User: The target is the HMA domain-containing protein from Pseudomonadota, and the binder is a nanobody. Each chain is numbered sequentially.
Target sequence: MPRSHPMQTFNVQGMSCGHCVKAITQAVQARDPAADVQIDLGAKTVRVQSSLPADALSEVIREEGYEVIPA
Starting nanobody sequence, the first parent sequence: QVQLVESGGGLVQAGGSLRLSCAASGFISSDAYMAWYRQAPGKEREWVAAIDDDGSSMKYADSVKGRFTISRDNAKNTVYLQMNSLKPEDTAVYYCYVVDDEEYWGQGTQVTVSA

Folding the sequences together gives this model.
Amino acid sequence: MPRSHPMQTFNVQGMSCGHCVKAITQAVQARDPAADVQIDLGAKTVRVQSSLPADALSEVIREEGYEVIPA
Amino acid sequence: QVQLVESGGGLVQAGGSLRLSCAASGFISSDAYMAWYRQAPGKEREWVAAIDDDGSSMKYADSVKGRFTISRDNAKNTVYLQMNSLKPEDTAVYYCYVVDDEEYWGQGTQVTVSA
Repeated sequence: MPRSHPMQTFNVQGMSCGHCVKAITQAVQARDPAADVQIDLGAKTVRVQSSLPADALSEVIREEGYEVIPA
Repeated sequence: QVQLVESGGGLVQAGGSLRLSCAASGFISSDAYMAWYRQAPGKEREWVAAIDDDGSSMKYADSVKGRFTISRDNAKNTVYLQMNSLKPEDTAVYYCYVVDDEEYWGQGTQVTVSA
């Protein structure tokens, strides 16, 4: 039941193929196996429901080689 | 090169069901990202659902979760959207979207849900 973790939204550049969906999802879930990761390639957004803070999630995405745009 | 053809749209009363299909006419790798988007009149195009490269991970927008099911048949290069418990708010043109080496959009199929 997703109750205590807000959905966090990131604008992410460099996502140009289906490989990035799997790479980002796996990287986030390596840190939080229960995380829900929704990737909208058309809008270049990654939405994550996780116990990890936004800074940690941004770092994970950047470590995969993608640019996370500050709000 | 690749053409996406949607079908299965139409007029249905609230509470009803429709099944959309999107068939690709060219080569689409098993790694392709496949998704459905929709656009209601006067609104921005909205992400609805996506399915990953082997059909094992399905993701949904909150507004449709529990009512819509995305699936794919790689042997037929086809992605589906089963829409149940339809609401007037679901009225939109529905677009198939595929990203392989390049980005492809379908022409759209109209779904109209009457009260």
The structures and effects discussed here are computed by a prediction model, not measured, and real binding may differ. Trial 1 makes three swaps in the binder: I28T and Y33R in CDR1, and D52L in CDR2. What happens?

Reply: The triple variant is predicted to bind worse, so the parent sequence stays as it is. In the parent, the binder's Y33 packs against target V21 and L41, and its side chain hydrogen-bonds to the backbone of target I39. D52 only grazes target K22, and I28 has no steady contact. The model settles on no reliable placement for any of the three new residues. A charged arginine probably suits the greasy V21/L41 patch poorly, but with three swaps made together, the blame can't be assigned.

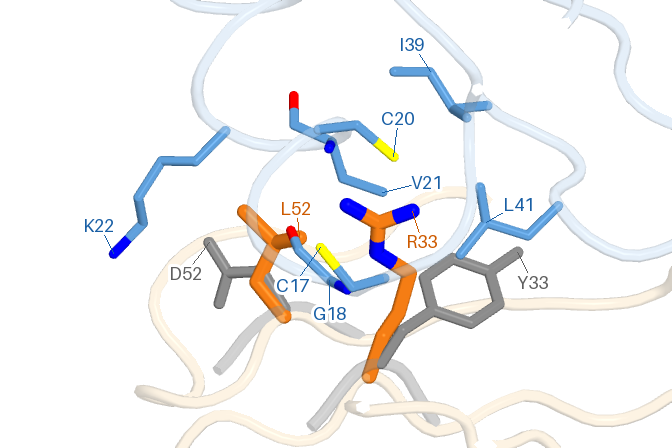
Y33R and D52L near target V21, K22, I39 and L41, with the old side chains in gray, the new ones in orange and the target's residues in blue. The close-ups each come from a single predicted structure, whose polar contacts are dashed; the text goes by what most predictions agree on, which may be fewer bonds.

User: Trial 2 changes that tyrosine alone: Y33L. Leucine is hydrophobic too, so does it do the same job?

Reply: Predicted affinity decreases, and Y33 is kept. The tyrosine combines packing on target V21 and L41 with a side-chain hydrogen bond to the backbone of I39. Leucine could in principle pack there, but its side chain can't form a hydrogen bond, which is a likely part of the cost. The model doesn't place L33 with any certainty, so its actual contacts remain unknown.

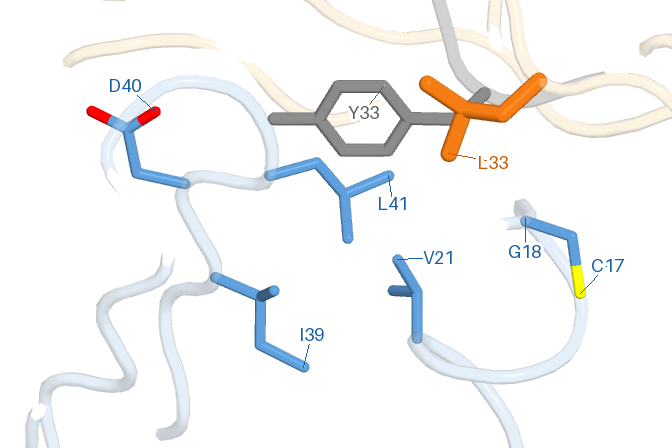
Y33L in the binder's CDR1, beside target V21, I39 and L41.

User: Trial 3 is Y33I, a branched side chain at the same position. How does that compare with the parent sequence?

Reply: Y33I is a poorer predicted binder than the parent, which again goes forward unchanged. The contacts at stake are the same: packing on target V21 and L41, plus the hydrogen bond to the I39 backbone. Isoleucine, like leucine, is hydrophobic but has neither an aromatic ring nor a hydroxyl. That shared lack fits both results, though the model gives no dependable position for I33.

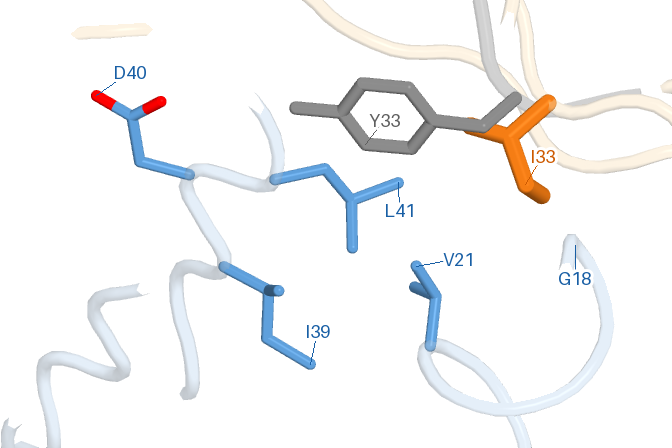
Y33I in the binder's CDR1, beside target V21, I39 and L41.

User: Trial 4 moves to CDR2 with K59R. In the parent sequence, K59 forms a salt bridge with target D36. Does arginine, with the same charge, change anything?

Reply: It is computed to be unfavorable, and K59 stays. Arginine keeps the positive charge that could pair with target D36, so charge alone doesn't explain the drop. Its larger, differently shaped end group may fit less well here, but R59 has no trustworthy modelled position, and the contacts don't settle the matter.

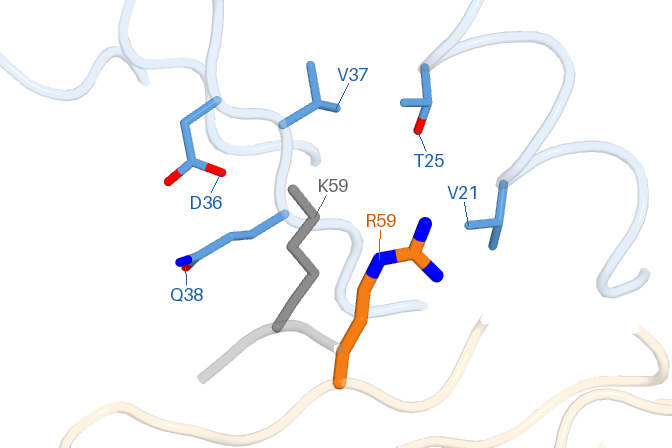
K59R in the binder's CDR2, near target D36, V37 and Q38.

User: Trial 5 combines I28T in CDR1 with E102D and E103Q in CDR3. What do these three do?

Reply: Together they are predicted to make binding worse, so none is carried forward. The contacts offer no explanation: I28, E102 and E103 all lack a steady contact with the target in the parent sequence, and their replacements aren't confidently placed. The result is a caution that residues away from the modelled contacts can still matter to a prediction.

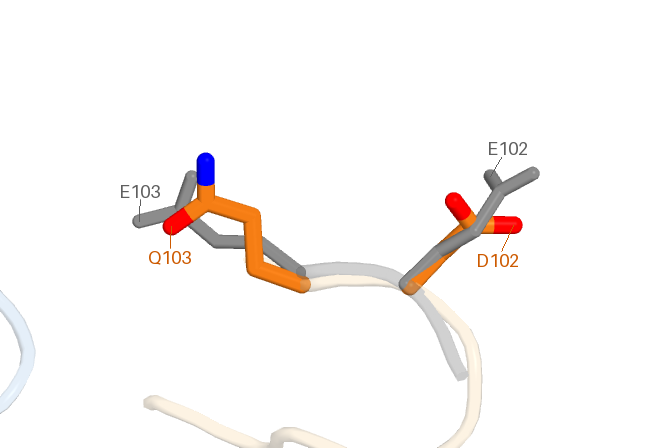
E102D and E103Q in the binder's CDR3, with no target residue close enough to be drawn.

User: Trial 6 makes Y33M in CDR1, D53E in CDR2 and Y97L in CDR3. What is each residue doing beforehand, and how does the set fare?

Reply: The set is a poorer predicted binder, and the parent sequence is retained. Y33 has its packing and its hydrogen bond to the I39 backbone; D53 packs on target K22 and forms a salt bridge with it; Y97 packs on target L41 and G42. D53E preserves the negative charge, while the other two swaps remove aromatic rings from the L41 side of the interface. That loss may contribute, but the three effects can't be separated, and none of the new residues is reliably positioned.

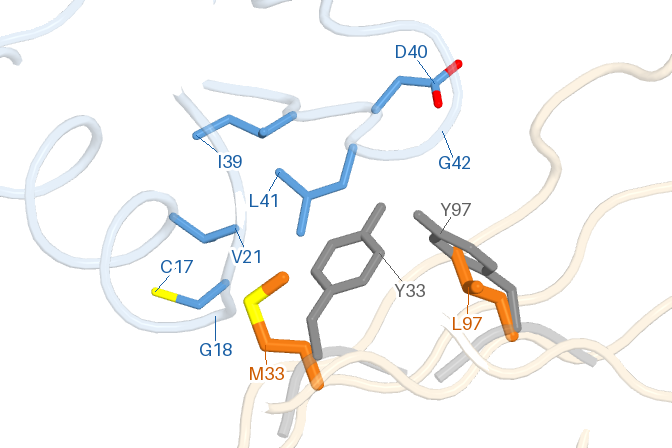
Y33M and Y97L in the binder, near target V21, I39, L41 and G42.

User: Trial 7 pairs D53Y in CDR2 with Y97H in CDR3. Does the parent sequence gain from that?

Reply: No, predicted affinity decreases and both original residues remain. D53Y removes the negative charge that pairs with target K22, a plausible loss. Y97H replaces a large aromatic residue on L41 and G42 with a smaller, more polar ring. Either swap could be responsible, and the model is unsure where both new side chains go.

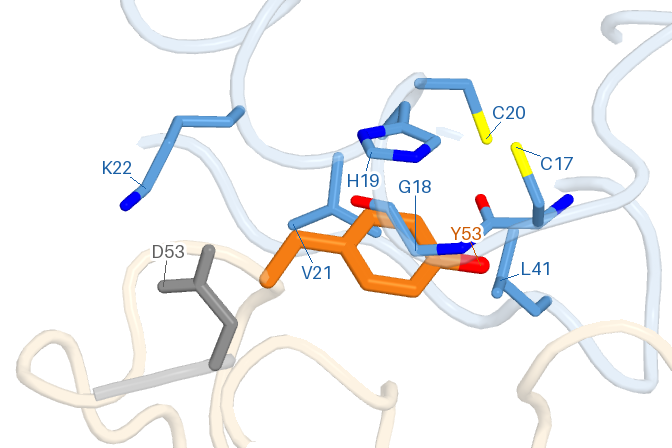
D53Y in the binder's CDR2, near target G18, H19 and K22.

User: Trial 8 returns to position 33 with a single swap, Y33H. Histidine has a ring and can hydrogen-bond. Is that enough?

Reply: Apparently not: Y33H is predicted to bind worse, and Y33 is kept. Histidine is smaller and more polar than tyrosine, so it may cover target V21 and L41 less well. Having a ring and some hydrogen-bonding ability isn't sufficient by itself. H33 lacks a confident placement, so there is no new contact to credit or blame.

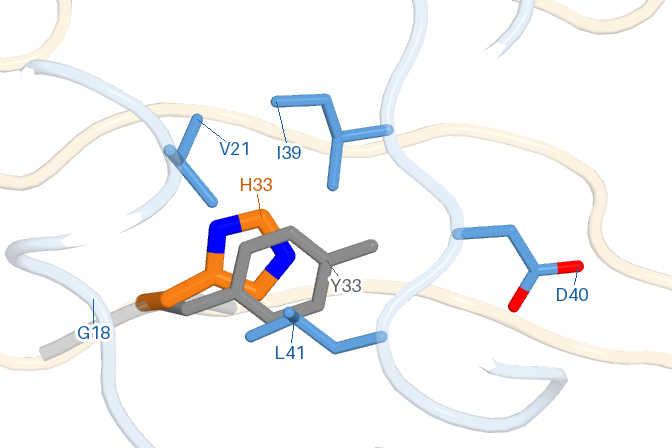
Y33H in the binder's CDR1, near target V21, I39 and L41.

User: Trial 9 has D52N and D53N in CDR2, with Y97W in CDR3. What becomes of the contacts with K22?

Reply: The combination is computed to be unfavorable, leaving the parent sequence in place. Both asparagines are neutral, so the salt bridge between D53 and target K22 can't survive, and D52's nearby negative charge goes too. This is a reasonable source of the loss. Y97W keeps an aromatic residue near L41 and G42 but makes it bulkier, and its separate effect is hidden. The modelled positions of all three are uncertain.

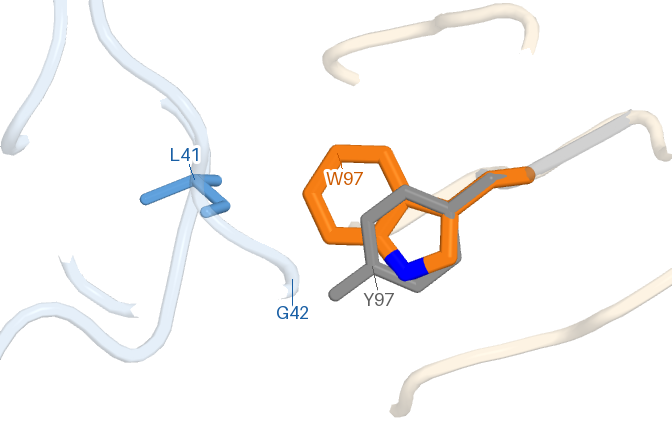
Y97W in the binder's CDR3, near target L41 and G42.

User: Trial 10 groups Y33R in CDR1 with Y97I and V99T in CDR3. V99 packs on target C17 and L41 in the parent sequence. What is the result?

Reply: This variant is predicted to be a worse binder, and its swaps are dropped. All three positions face L41, and two of the replacements, arginine and threonine, are more polar than a hydrophobic patch would be expected to favor. The trial can't show which one matters most, and the model offers no firm position for R33, I97 or T99.

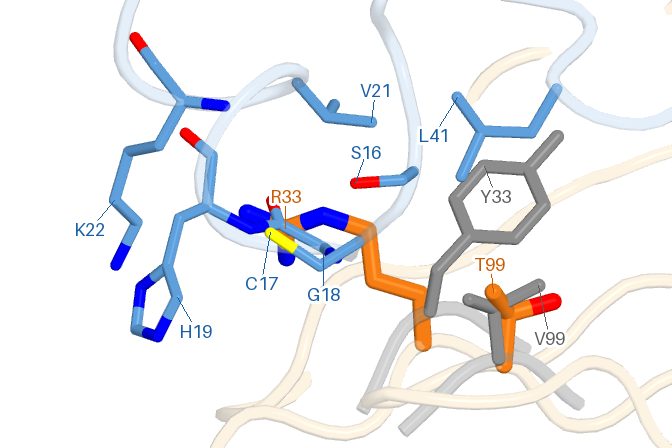
Y33R and V99T in the binder, near target C17, V21 and L41.

User: Trial 11 tries Y33L, D53W and Y97H together. How does it compare?

Reply: Its predicted affinity is lower than the parent's, so nothing changes. Y33L already lowers the prediction when made alone, and here it arrives with D53W, which removes the charge facing target K22, and with Y97H on the L41/G42 side. The separate contributions of D53W and Y97H stay unresolved, as do the positions of the new side chains.

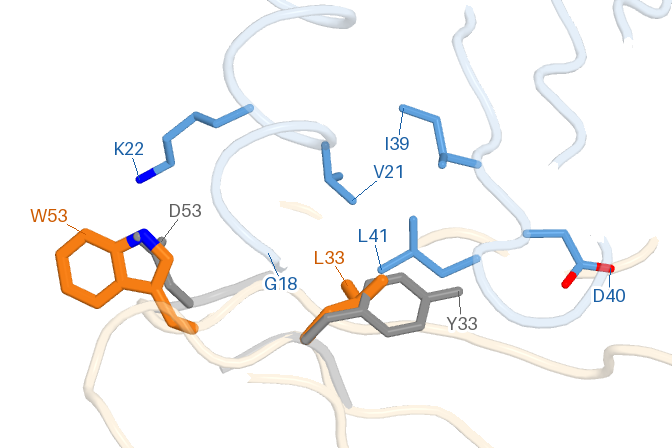
Y33L and D53W in the binder, near target V21, K22, I39 and L41.

User: Trial 12 revisits position 59 with K59N. This gives up the positive charge that pairs with target D36. What does asparagine do instead?

Reply: K59N is predicted to bind better and joins the parent sequence. The salt bridge with D36 goes, but N59's side chain hydrogen-bonds to target T25 and to the backbone of V37 and I39, while packing on V37 and Q38. A short, neutral amide probably suits this polar strand edge better than a long charged chain. Elsewhere, D31 gains a backbone-to-backbone hydrogen bond with target G18, D52 packs on K22, and D54 forms a salt bridge with K22. V99 loses its packing on C17.

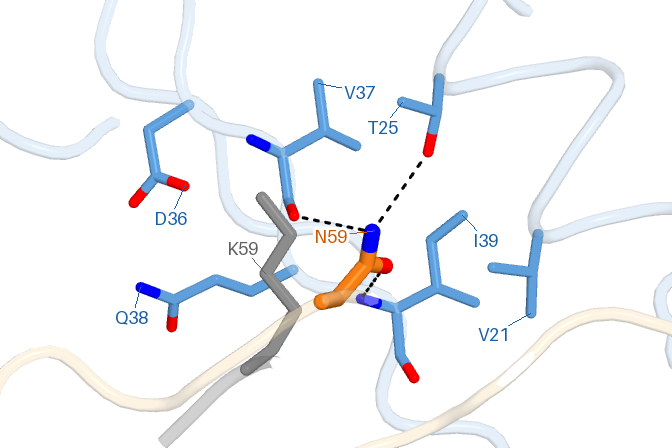
K59N in the binder's CDR2, near target T25, V37, Q38 and I39.

User: Trial 13 swaps D54R in CDR2, on the parent sequence that now carries N59. What follows from reversing that charge?

Reply: Predicted affinity falls sharply, and D54 stays. In the parent, D54 forms a salt bridge with target K22. Arginine puts a positive charge where a negative one was, so the attraction is lost and repulsion from K22 is likely. R54 itself isn't placed with confidence.

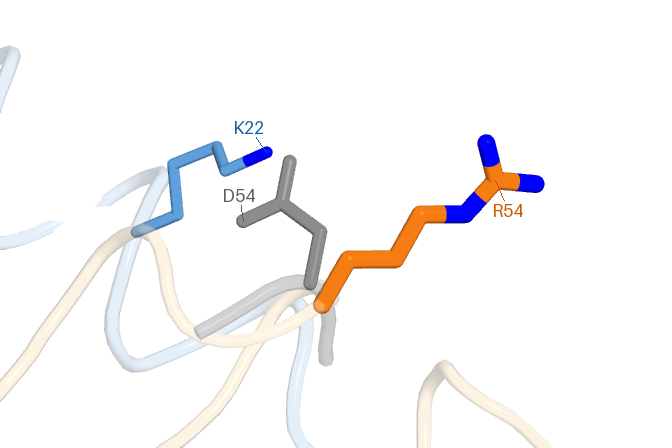
D54R in the binder's CDR2, near target K22.

User: Trial 14 combines Y33M in CDR1 with S56Y and N59K in CDR2. Where does that leave the interface?

Reply: The trio is predicted to bind far worse, and the parent sequence is unchanged. By now Y33 packs on target C17, G18, V21 and L41, with side-chain hydrogen bonds to the backbone of I39 and L41. N59K also reverts the swap that had just raised the prediction, putting at risk the bonds to T25, V37 and I39. S56 has only a slight contact with K22. Losing the Y33 and N59 contacts together plausibly accounts for much of the drop, though their shares are unknown and the new residues are poorly resolved.

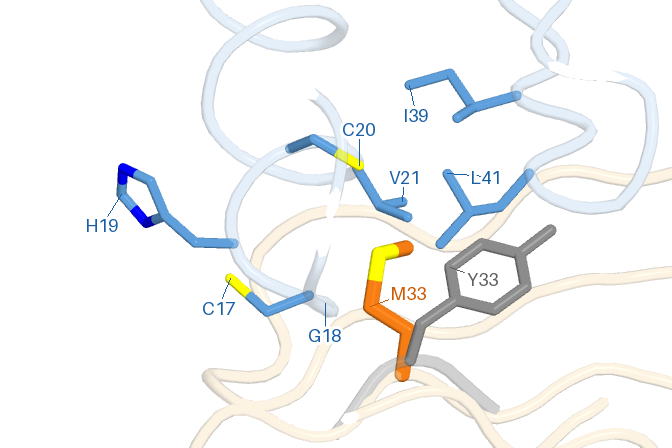
Y33M in the binder's CDR1, near target C17, V21, I39 and L41.

User: Trial 15 changes S56 alone: S56H, also in CDR2. Does a larger polar side chain find something to hold?

Reply: It makes practically no difference to predicted binding, and S56 is retained. Serine touches target K22 only lightly, and histidine makes no steady contact at all. With so little contact before or after, a neutral result is unsurprising.

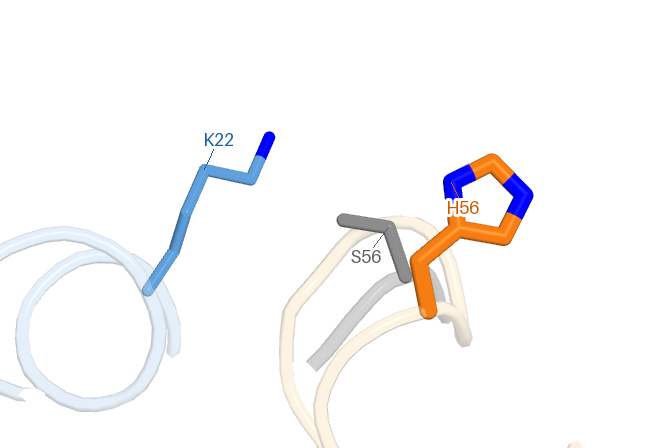
S56H in the binder's CDR2, near target K22.

User: Trial 16 pairs D53Q in CDR2 with D101K in CDR3. D53 has a salt bridge with K22 to lose. What does the pair do?

Reply: The pair is computed to be favorable, and both swaps enter the parent sequence. D53 gives up its packing on target G18 and its salt bridge with K22; Q53 instead hydrogen-bonds to target H19 and packs on it. K101 makes only a slight contact with S16, where D101 had no steady one. D31 also gains a hydrogen bond to H19. Glutamine's polar, uncharged side chain seems to suit H19, but the two swaps aren't tested apart.

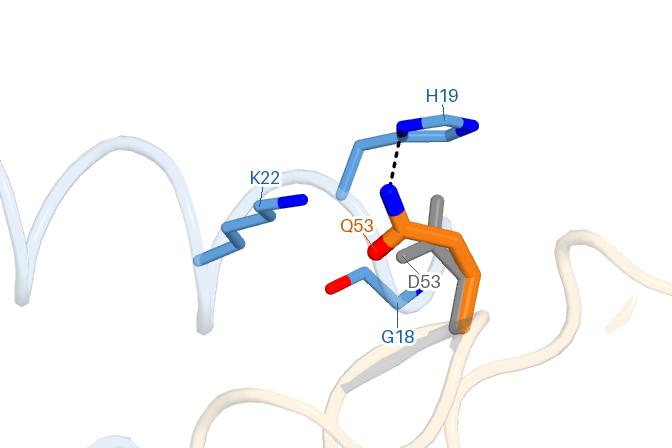
D53Q in the binder's CDR2, near target G18, H19 and K22.

User: Trial 17 makes Y33R by itself on this updated parent sequence. What does arginine do without other swaps alongside it?

Reply: It is predicted to bind far worse, so Y33 remains. The tyrosine packs on target C17, V21 and L41 and hydrogen-bonds through its side chain to the backbone of I39 and L41. Arginine brings a positive charge to this mostly hydrophobic patch, a likely mismatch. Its position is uncertain, but here the loss belongs to this one swap.

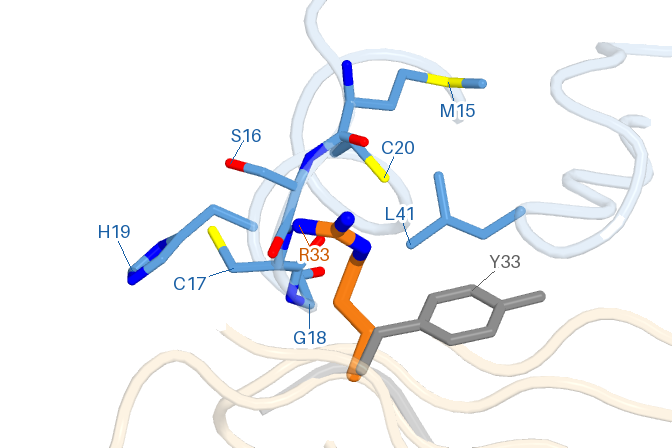
Y33R in the binder's CDR1, near target C17, G18 and L41.

User: Trial 18 isolates Y97L in CDR3. How much does the parent sequence rely on that tyrosine's packing against L41 and G42?

Reply: Not much, it seems: predicted binding is about the same, and the parent keeps Y97. L97 touches L41 and G42 only lightly, a weaker contact than tyrosine's. Meanwhile Y33 gains packing on target I39, and K101 gains a backbone-to-backbone hydrogen bond with S16. These gains may offset the weaker contact.

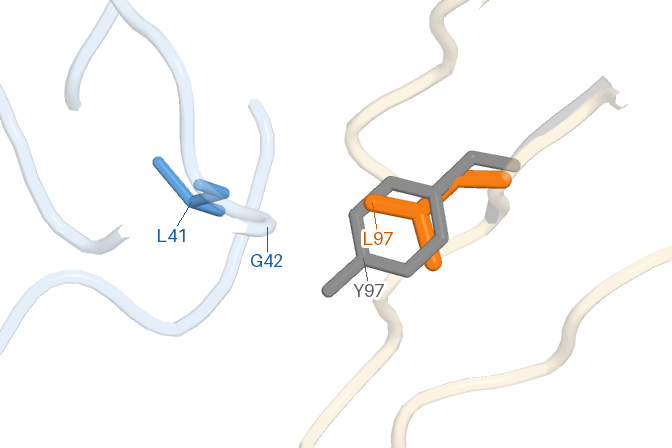
Y97L in the binder's CDR3, near target L41 and G42.

User: Trial 19 makes D31N in CDR1, S57M in CDR2 and Y97M in CDR3. What changes?

Reply: The triple variant is a better predicted binder, and all three swaps are carried forward. S57 packs only on target K22, whereas M57 reaches V21, K22, T25 and Q26; its longer hydrophobic side chain plausibly helps. N31 keeps the backbone bond to G18 but loses D31's contacts with H19. M97 packs on L41 and no longer on G42. Around them, Q53's hydrogen bond shifts to the backbone of H19, and S56 gains one to K22. The gain belongs to the set, since no swap is tested alone here.

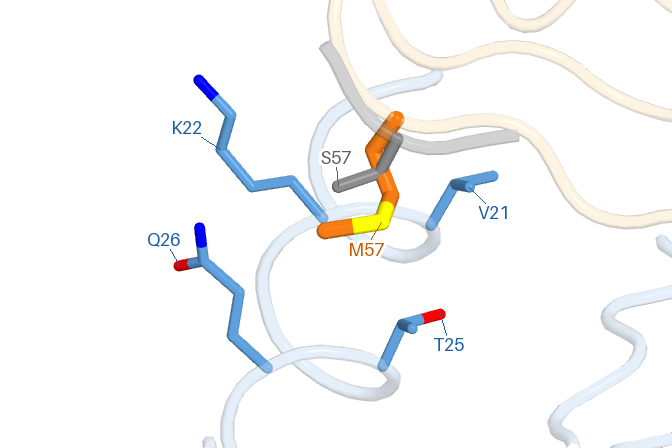
S57M in the binder's CDR2, near target V21, K22, T25 and Q26.

User: Which sequence is best overall, and what does this target want from a binder?

Reply: The best is the trial 19 design, predicted to bind far better than the starting sequence, with a moderately confident modelled interface. It carries K59N, D53Q, D101K, D31N, S57M and Y97M.
Final nanobody sequence: QVQLVESGGGLVQAGGSLRLSCAASGFISSNAYMAWYRQAPGKEREWVAAIDQDGSMMNYADSVKGRFTISRDNAKNTVYLQMNSLKPEDTAVYYCMVVDKEEYWGQGTQVTVSA

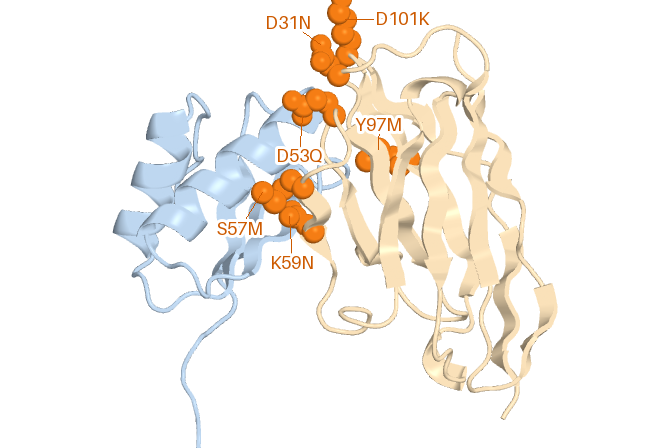
The whole final complex, with the target in pale blue, the binder in pale orange and the side chains that differ from the start shown as orange spheres.

The predictions favor tyrosine at position 33, where it packs on target C17, V21 and L41 and hydrogen-bonds to the backbone of I39 and L41. Leucine, isoleucine, histidine and arginine each lower the prediction when swapped in alone; methionine fails only in company, so its own effect is unknown.

Target K22 favors negative charge nearby. D52 and D54 both form salt bridges with it in the final model, and D54R is strongly unfavorable. Position 53 need not be acidic: glutamine works there beside H19, at least together with D101K.

At position 59, the predictions favor a short, neutral asparagine that can hydrogen-bond to T25 and the strand backbone at V37 and I39. Lysine is poorer, and arginine is poorer still than lysine. At 57, a long hydrophobic side chain such as methionine looks promising across V21, K22, T25 and Q26, though its benefit isn't isolated.

Position 97 seems more forgiving: leucine is neutral alone, and methionine sits in the best design. Position 56 tolerates histidine. The framework residues Y37 and W47 contact the Q38–D40 strand in the final model and are never varied, so keeping them is the cautious choice. Above all, the predictions advise against placing positive charge at 33 or 54, or giving up the tyrosine at 33.